Interviewer: The target is MORN repeat-containing protein 3, from a chordate: MPYVKRPPTAEPLVKLWDRKAQKYGLHHTVYSVNGDQYTGEWMDNKKHGKGKQVWKRAGIVYDGDWRCGKRDGFGTLSRMDPETKEYTRVYVGSWRNDKKEGAGSYFYSASAFYEGQWSGDERSGWGRMQYENGELYEGEWLRDKHHGEGLILLANGNRFVGTWSDGKKNGHGQLFFLDRGQLYEGFWVDDVAKCGSISDFGRETAVRPTVYPIPKVCLQDSQAVLMEAQAYFTEDEEKSAEITESVHKQYSP

The starting design is a nanobody: EVQLLESGGGEVQPGGSLRLSCAASGFISRVSFMSWYRQAPGKQREWVSTIDGFGLAIYAESVKGRFTISRDNAKNTLYLQMSSLRAEDTAVYYCAKKRPGFSIRALGGASWGQGTLVTVKP

Co-folded model of the target and the binder:
Amino acid sequence: MPYVKRPPTAEPLVKLWDRKAQKYGLHHTVYSVNGDQYTGEWMDNKKHGKGKQVWKRAGIVYDGDWRCGKRDGFGTLSRMDPETKEYTRVYVGSWRNDKKEGAGSYFYSASAFYEGQWSGDERSGWGRMQYENGELYEGEWLRDKHHGEGLILLANGNRFVGTWSDGKKNGHGQLFFLDRGQLYEGFWVDDVAKCGSISDFGRETAVRPTVYPIPKVCLQDSQAVLMEAQAYFTEDEEKSAEITESVHKQYSP
Amino acid sequence: EVQLLESGGGEVQPGGSLRLSCAASGFISRVSFMSWYRQAPGKQREWVSTIDGFGLAIYAESVKGRFTISRDNAKNTLYLQMSSLRAEDTAVYYCAKKRPGFSIRALGGASWGQGTLVTVKP
């Protein structure tokens, strides 16, 4: 996943800050009535350039780029942990108009984080999420939900690869039961597997293989069964006739 | 769209080895499967091997133990190392990118390369 690199600095930070302070009024801390404070650069009486903002009551600090009084560019948001009394990073990445935008990392806890694209404070675009329970999702996101093509990897090595809609498995997919040496390939609607086939997959290396291998038996008309399942889904969406035709043409070179 | 170009085909004696390569012109996500298929004269295209971007590799029973699939995600390149070649391995070998969620062994959901001919002399 792409991430924003910090600009390199060729001279000592003290010297850089001194030069900026003389040019832009840097070094003045401005306090608000509620105790919030800002230390940094200004332009036209608005926060601009590099600056550190402390929101005292919220226990939040932003350190990074500003433009026209809003967080814009690269910046780090940190929150005070009430037990340790230390600030820990919550977000490191790009900002636009006070919202997370572009590439960024968000830390929900010591073991749960997101790395990827953002749009309007929502995870959106390609991203990777490590969940607290040890699961990992990598793939497309839309408005903070799994969407499009994606993989979810369980802690035991089992995994699902396929399509997602509104955070749920939806469309074609494969569910790898690597622990027992099986593969399920099928079609999902809102996390429910509607049709598919199961076969042996890596039995010789599985930790707990099934007692017997699966007989190699095929549906007499497996494409018709799959198309019937897809047609059920497509009767709820009037545009599905093109999908069925596309699948048929793909098998007919 | 991603374009795929196979290379490394040629003539070989029974028991010989060849290494096929497939270069992709664009980005291949780690969640996409990359596959090798083959088509012998007068036969339908059949699945040979598949690999994902996380190191999961699988093989058709007819090539298991003789062929090794590998993938360099940084170079967008797929490889097939073929050993102990037999006359029945003679075919045009195709590289394919498989969309996530489509059946691994079937032809659906594939974007195809142009193929490279492998001939194992009788």
């Amino acid at each position: 996943m792409p991430y924003v690199k910090r600009p390199p600095t060729a001279e000592p930070l003290v010297k850089l800050w001194d030069r900026k302070a003389q040019k832009y009024g840097l070094h003045h801390t401005v306090y608000s009535v509620n105790g919030d404070q800002y230390t940094g650069e200004w332009m036209d009486n608005k926060k601009h350039g590099k600056g550190k903002q402390v929101w005292k009551r919220a226990g939040i600090v932003y350190d990074g780029d500003w433009r026209c009084g809003k967080r814009d560019g690269f910046g780090t948001l940190s929150r005070m942990d009430p037990e340790t009394k230390e600030y820990t990073r919550v977000y490191v990445g790009s900002w636009r108009n006070d919202k997370k935008e572009g590439a960024g990392s968000y830390f929900y806890s010591a073991s749960a984080f997101y790395e990827g694209q953002w749009s309007g404070d929502e995870r959106s675009g390609w991203g990777r999420m490590q969940y607290e329970n040890g699961e990992l999702y990598e793939g497309e996101w839309l408005r903070d939900k799994h969407h499009g093509e994606g993989l979810i990897l369980l802690a035991n090595g089992n995994r699902f690869v396929g399509t997602w809609s509104d955070g749920k498995k939806n469309g074609h997919g494969q569910l790898f039961f690597l622990d027992r040496g099986q593969l399920y390939e099928g079609f999902w609607v809102d996390d429910v597997a509607k049709c598919g086939s199961i076969s042996d997959f890596g039995r010789e290396t599985a930790v707990r293989p099934t007692v017997y291998p699966i007989p190699k038996v095929c549906l007499q008309d497996s494409q018709a069964v799959l198309m019937e399942a897809q047609a059920y889904f497509t009767e709820d969406e009037e545009k599905s006739a093109e999908i069925t035709e596309s699948v048929h043409k793909q098998y007919s070179p | 769209e991603v374009q795929l170009l196979e290379s490394g085909g040629g003539e070989v004696q029974p028991g010989g080895s060849l290494r096929l390569s497939c270069a992709a012109s664009g980005f291949i996500s780690r969640v996409s499967f990359m596959s090798w298929y083959r088509q012998a004269p007068g036969k339908q295209r059949e699945w040979v091997s598949t690999i994902d971007g996380f190191g999961l590799a699988i093989y058709a029973e007819s090539v298991k133990g003789r062929f090794t699939i590998s993938r360099d995600n940084a170079k967008n390149t797929l490889y097939l190392q073929m050993s102990s070649l037999r006359a029945e391995d003679t075919a045009v070998y195709y590289c394919a990118k498989k969309r996530p969620g489509f059946s691994i062994r079937a032809l659906g959901g594939a974007s195809w390369g142009q193929g490279t001919l492998v001939t194992v002399k009788p």

How does it sit?

Designer: It lies across the target's strands. In CDR1, S29 and V31 touch target W126, and R30 forms a salt bridge with target E138. In CDR2, D52 pairs with target R159, and F54 rests against target E138 and L151. Binder F33, L56 and CDR3's I104 gather around target F176. Numbering is sequential along each chain. All structures and binding outcomes here are computed, not measured.

Interviewer: Is the effect of the binder swap F54R on affinity positive, negative or null?

Designer: Strongly negative, by prediction. The phenylalanine lies against target E138 and L151, while the arginine variant has no reliable pose. Opposite charge near E138 apparently cannot replace the ring.

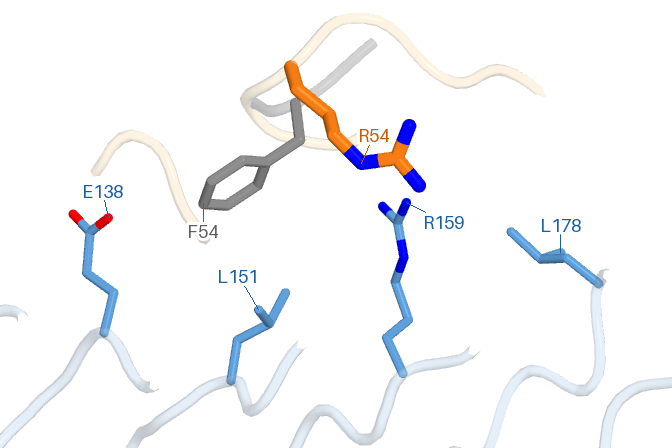
F54R laid onto the earlier pose, with the old side chain gray, the new one orange and target E138, L151, R159 and L178 blue. These views use one predicted model apiece and draw its polar contacts as dashes; some don't hold up in repeat predictions, and the text doesn't count them.

Interviewer: Is V31W+F54H a favourable change?

Designer: No, it is predicted to be unfavourable. Binder V31 fits against target W126 and L151, and F54 shares L151. Tryptophan may be too bulky or histidine too polar, but the pose is uncertain and neither swap is isolated.

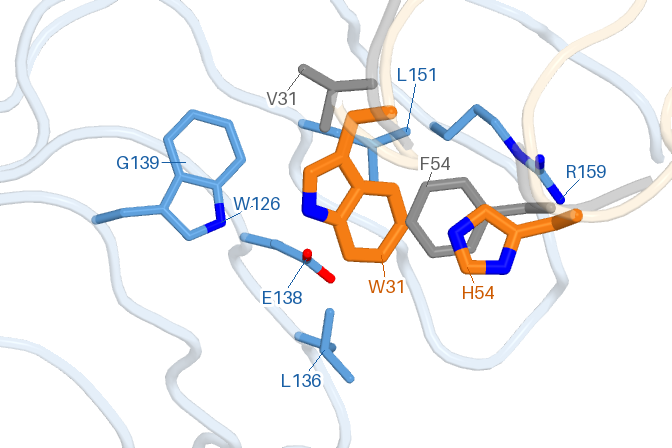
V31W+F54H laid onto the earlier pose, near target W126, E138 and L151.

Interviewer: R105K: keep or toss?

Designer: Either, as predicted binding is about the same. This CDR3 arginine only grazes target F201, and lysine makes no lasting contact, so little seems at stake. R105 stays.

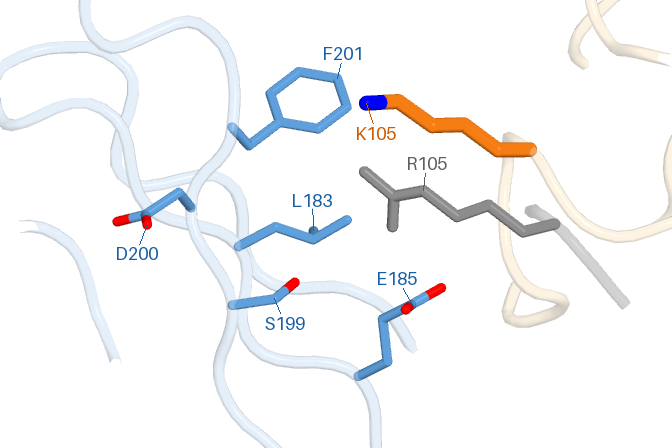
R105K with target L183, E185 and F201.

Interviewer: Would L107I be a gain or a loss?

Designer: Neither, in the prediction. Neither side chain makes steady contact with the target from this CDR3 position, and leucine stays.

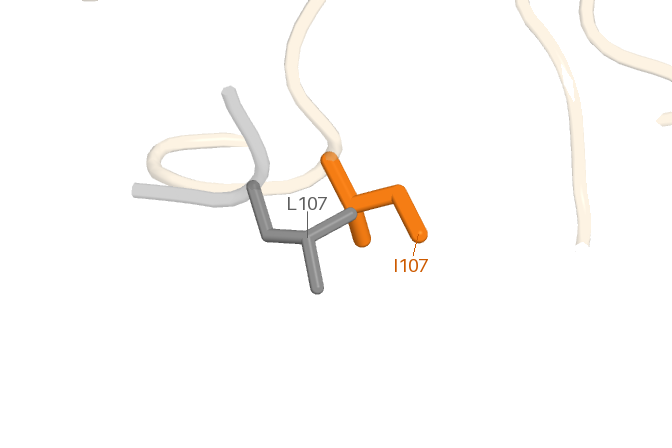
L107I, with no target residue near enough to draw.

Interviewer: Does R30Y at least match the best design so far?

Designer: No, its predicted binding falls short. Arginine pairs with target E138, despite the positive target R128 nearby. Tyrosine cannot form that salt bridge, which may explain the drop, though its pose is unresolved.

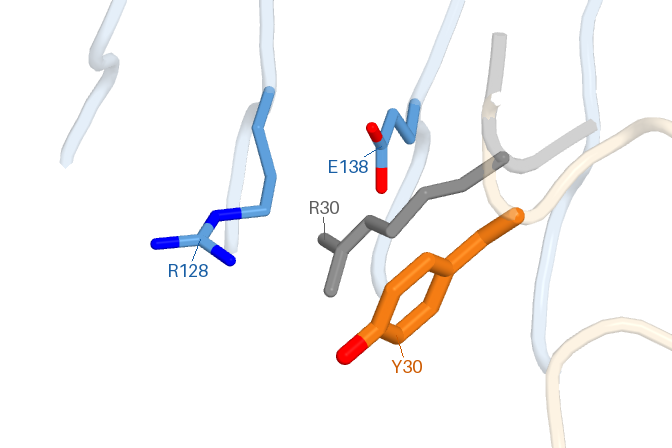
R30Y with target R128 and E138.

Interviewer: Which direction does binding move with L56W?

Designer: Sharply downward, as modelled. This CDR2 leucine sits against target F176. The variant has no dependable pose, but the much larger tryptophan may simply not fit.

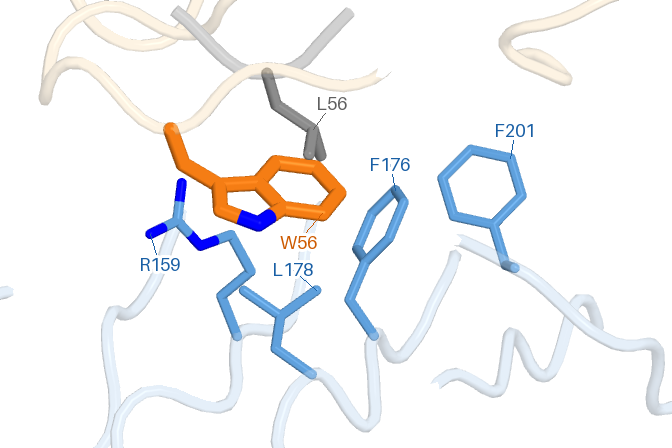
L56W with target R159, F176, L178 and F201.

Interviewer: What is the effect of L107M on affinity?

Designer: Essentially null, by prediction. Methionine also finds no steady partner. Binder V31 picks up target E138 and binder P100 picks up target V161, without evident benefit, so the starting design stays.

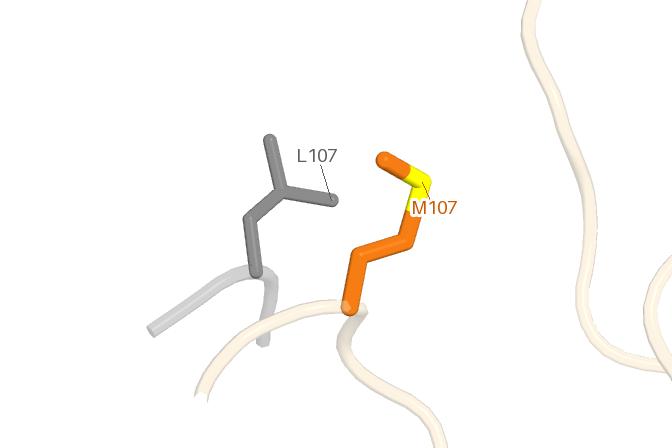
L107M, with no target residue within drawing range.

Interviewer: Could you say whether F54K is favourable?

Designer: It is predicted to be very unfavourable. The ring against target E138 and L151 is gone, and no trustworthy pose emerges. As with arginine, a flexible, charged chain seems a poor cover for that leucine.

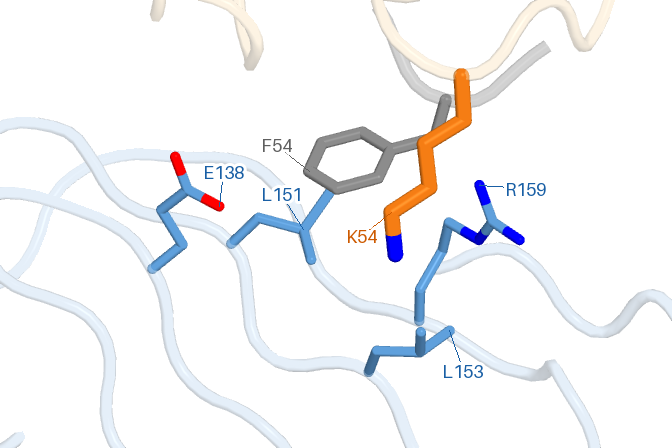
F54K laid onto the earlier pose, with target E138, L151, L153 and R159.

Interviewer: Keep or toss S103R?

Designer: Keep; predicted binding improves. This CDR3 serine only brushes target Q174 and E185, whereas arginine lies against E185 and hydrogen-bonds to target S197. Its reach and charge plausibly help, and this becomes the best design so far.

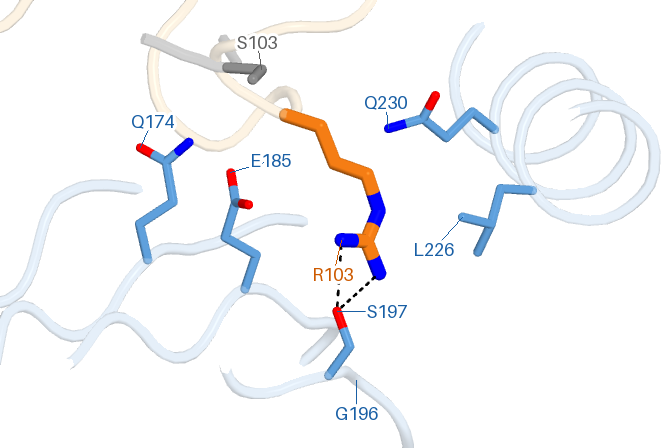
S103R with target Q174, E185 and S197.

Interviewer: On top of that, is R99K a gain or a loss?

Designer: Neither, as computed. The CDR3 arginine has only a glancing contact with target E149, and lysine has no steady one. That contact seems dispensable, but R99 stays.

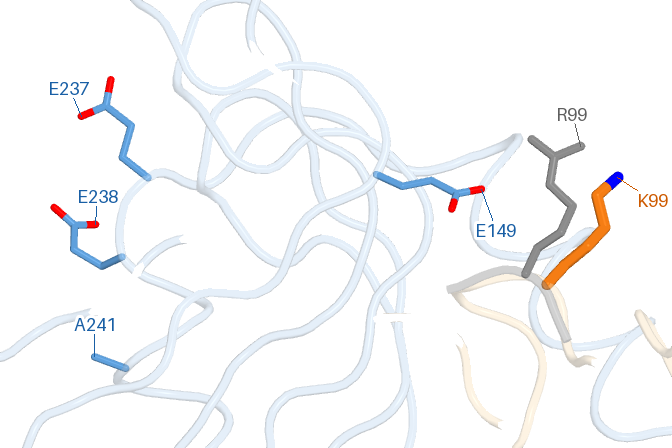
R99K with target E149, E237 and E238.

Interviewer: I need a binder at least as good as the best design so far. Does F54Y clear that bar?

Designer: Yes, and it is predicted to surpass it. In this background phenylalanine touches just target L151. Tyrosine keeps that, adds target L136 and E138, and hydrogen-bonds to E138. A ring tipped with a hydroxyl seems to suit a greasy patch with an acidic edge. Binder V31 also gains target G150, and binder F33 gains target V161. Y54 carries forward with R103.

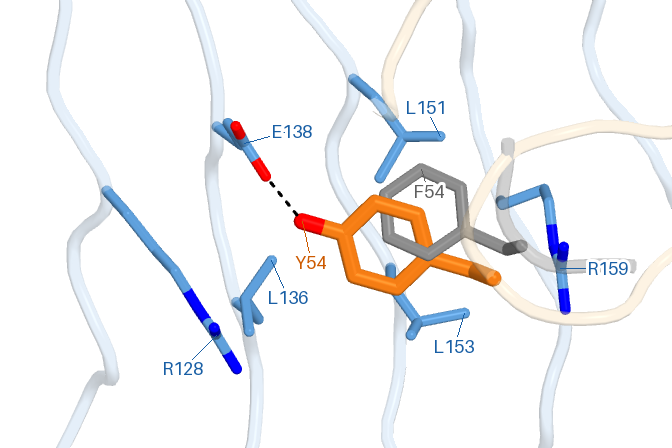
F54Y with target L136, E138, L151 and L153.

Interviewer: Which way does binding move with P100V+I104Y?

Designer: Upward, in the prediction, so both CDR3 swaps carry forward. Valine keeps proline's contacts with target E149 and V161 and adds G162. Isoleucine touches target Q174 and F176, with a backbone hydrogen bond to E185, while tyrosine spans target F176, L183 and F201, a hydrophobic patch that may welcome a ring. Binder Y54 gains target L153, and binder R103 loses its bond to target S197. Neither swap can take the credit alone.

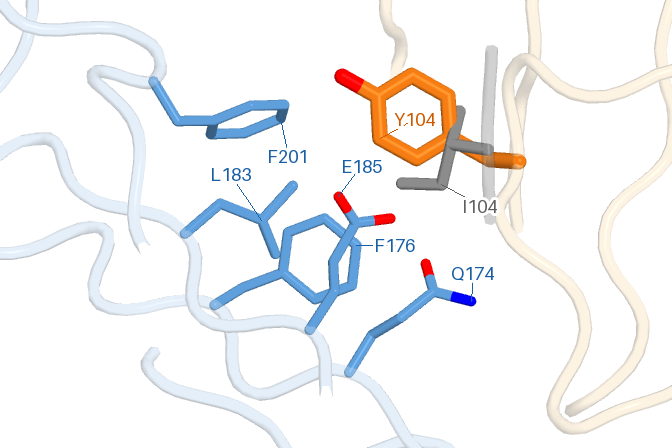
I104Y with target Q174, F176, L183, E185 and F201.

Interviewer: Is L56H positive, negative or null for affinity?

Designer: Predicted to be strongly negative. Leucine now nestles among target R159, F176, L178 and F201, and the histidine variant cannot be placed reliably. Together with tryptophan's result, this suggests the site prefers a modest aliphatic side chain.

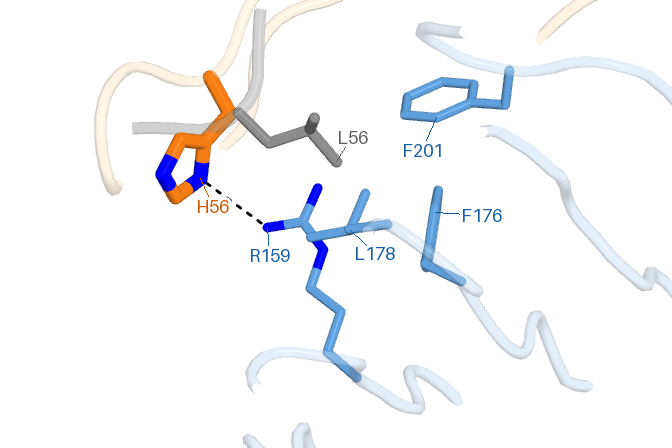
L56H with target R159, F176, L178 and F201.

Interviewer: Is R103S a favourable change?

Designer: Yes, it is predicted to be favourable, making this the best design so far. Arginine's salt bridge with target E185 gives way to a serine hydrogen bond, and binder Y104 gains a backbone hydrogen bond to target Q174. This reverses an earlier round, but positions 54, 100 and 104 have changed since. Perhaps the smaller residue lets the altered loop settle better.

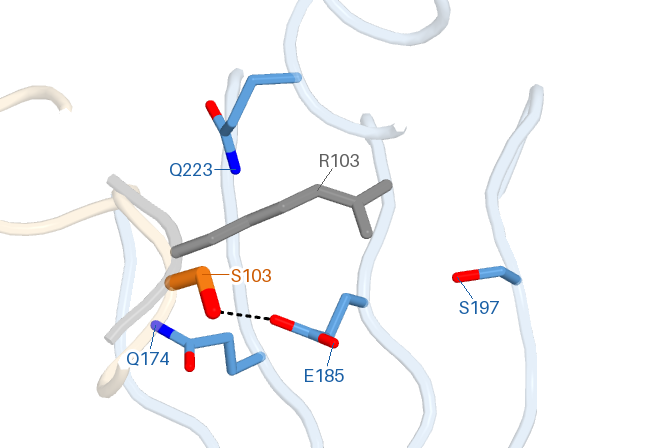
R103S with target Q174, E185 and S197.

Interviewer: F102S+S103H: keep or toss?

Designer: Toss; modelled binding worsens. Binder position 102 keeps its backbone bond to target Q174, while histidine touches target E185 without serine's hydrogen bond. Elsewhere, binder Y54 gains contact with target E138, and binder E61 comes near the like-charged target E204. The lost bond, the lost ring or that repulsion could matter, and this round cannot separate them.

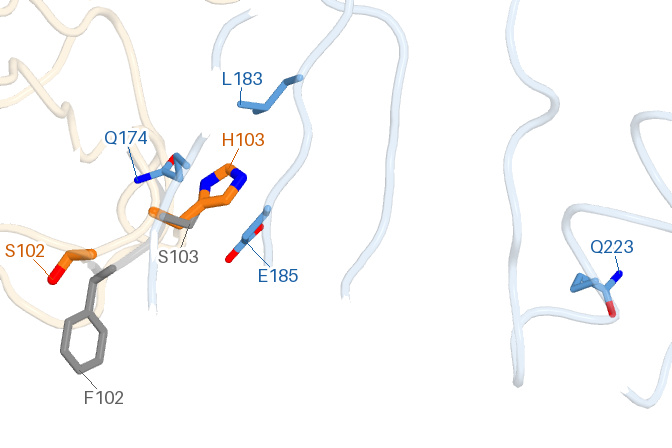
F102S+S103H with target Q174, L183 and E185.

Interviewer: Which design is best overall?

Designer: The one carrying F54Y+P100V+I104Y, with serine back at 103: EVQLLESGGGEVQPGGSLRLSCAASGFISRVSFMSWYRQAPGKQREWVSTIDGYGLAIYAESVKGRFTISRDNAKNTLYLQMSSLRAEDTAVYYCAKKRVGFSYRALGGASWGQGTLVTVKP

It is predicted to bind far better than the start, with a confidently modelled interface that includes a salt bridge from framework K64 to target E204.

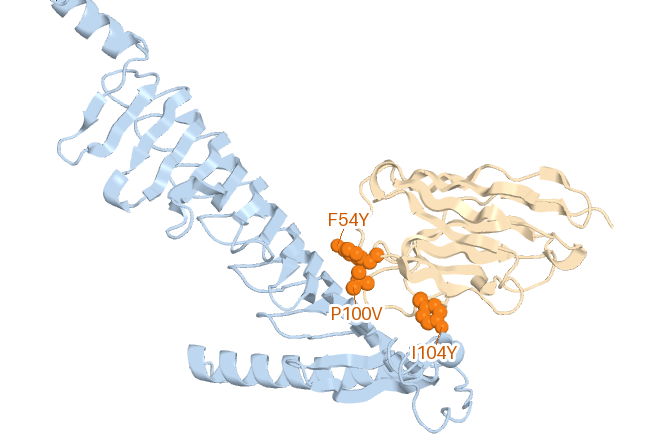
The final complex, with the target pale blue, the binder pale orange and the side chains of F54Y+P100V+I104Y as orange spheres.

Interviewer: What does this target want from a binder?

Designer: The predictions favour covering two hydrophobic patches and pairing with the polar residues at their edges. Around target L151, they favour an aromatic ring at binder position 54, best of those tried a tyrosine that bonds to target E138. Binder V31 sits alongside, and R30 and D52 supply salt bridges.

Around target F176, they favour leucine at binder position 56, supported by F33 and I58. In CDR3 they favour V100 and Y104 as a pair, and in that setting F102 and a small hydrogen-bonding serine at 103.

They argue against a positive charge at binder position 54, tryptophan or histidine at 56, tyrosine at 30, and the combinations V31W+F54H and F102S+S103H. Conservative swaps at 99, 105 and 107, which hardly engage the target, leave predicted binding about where it is.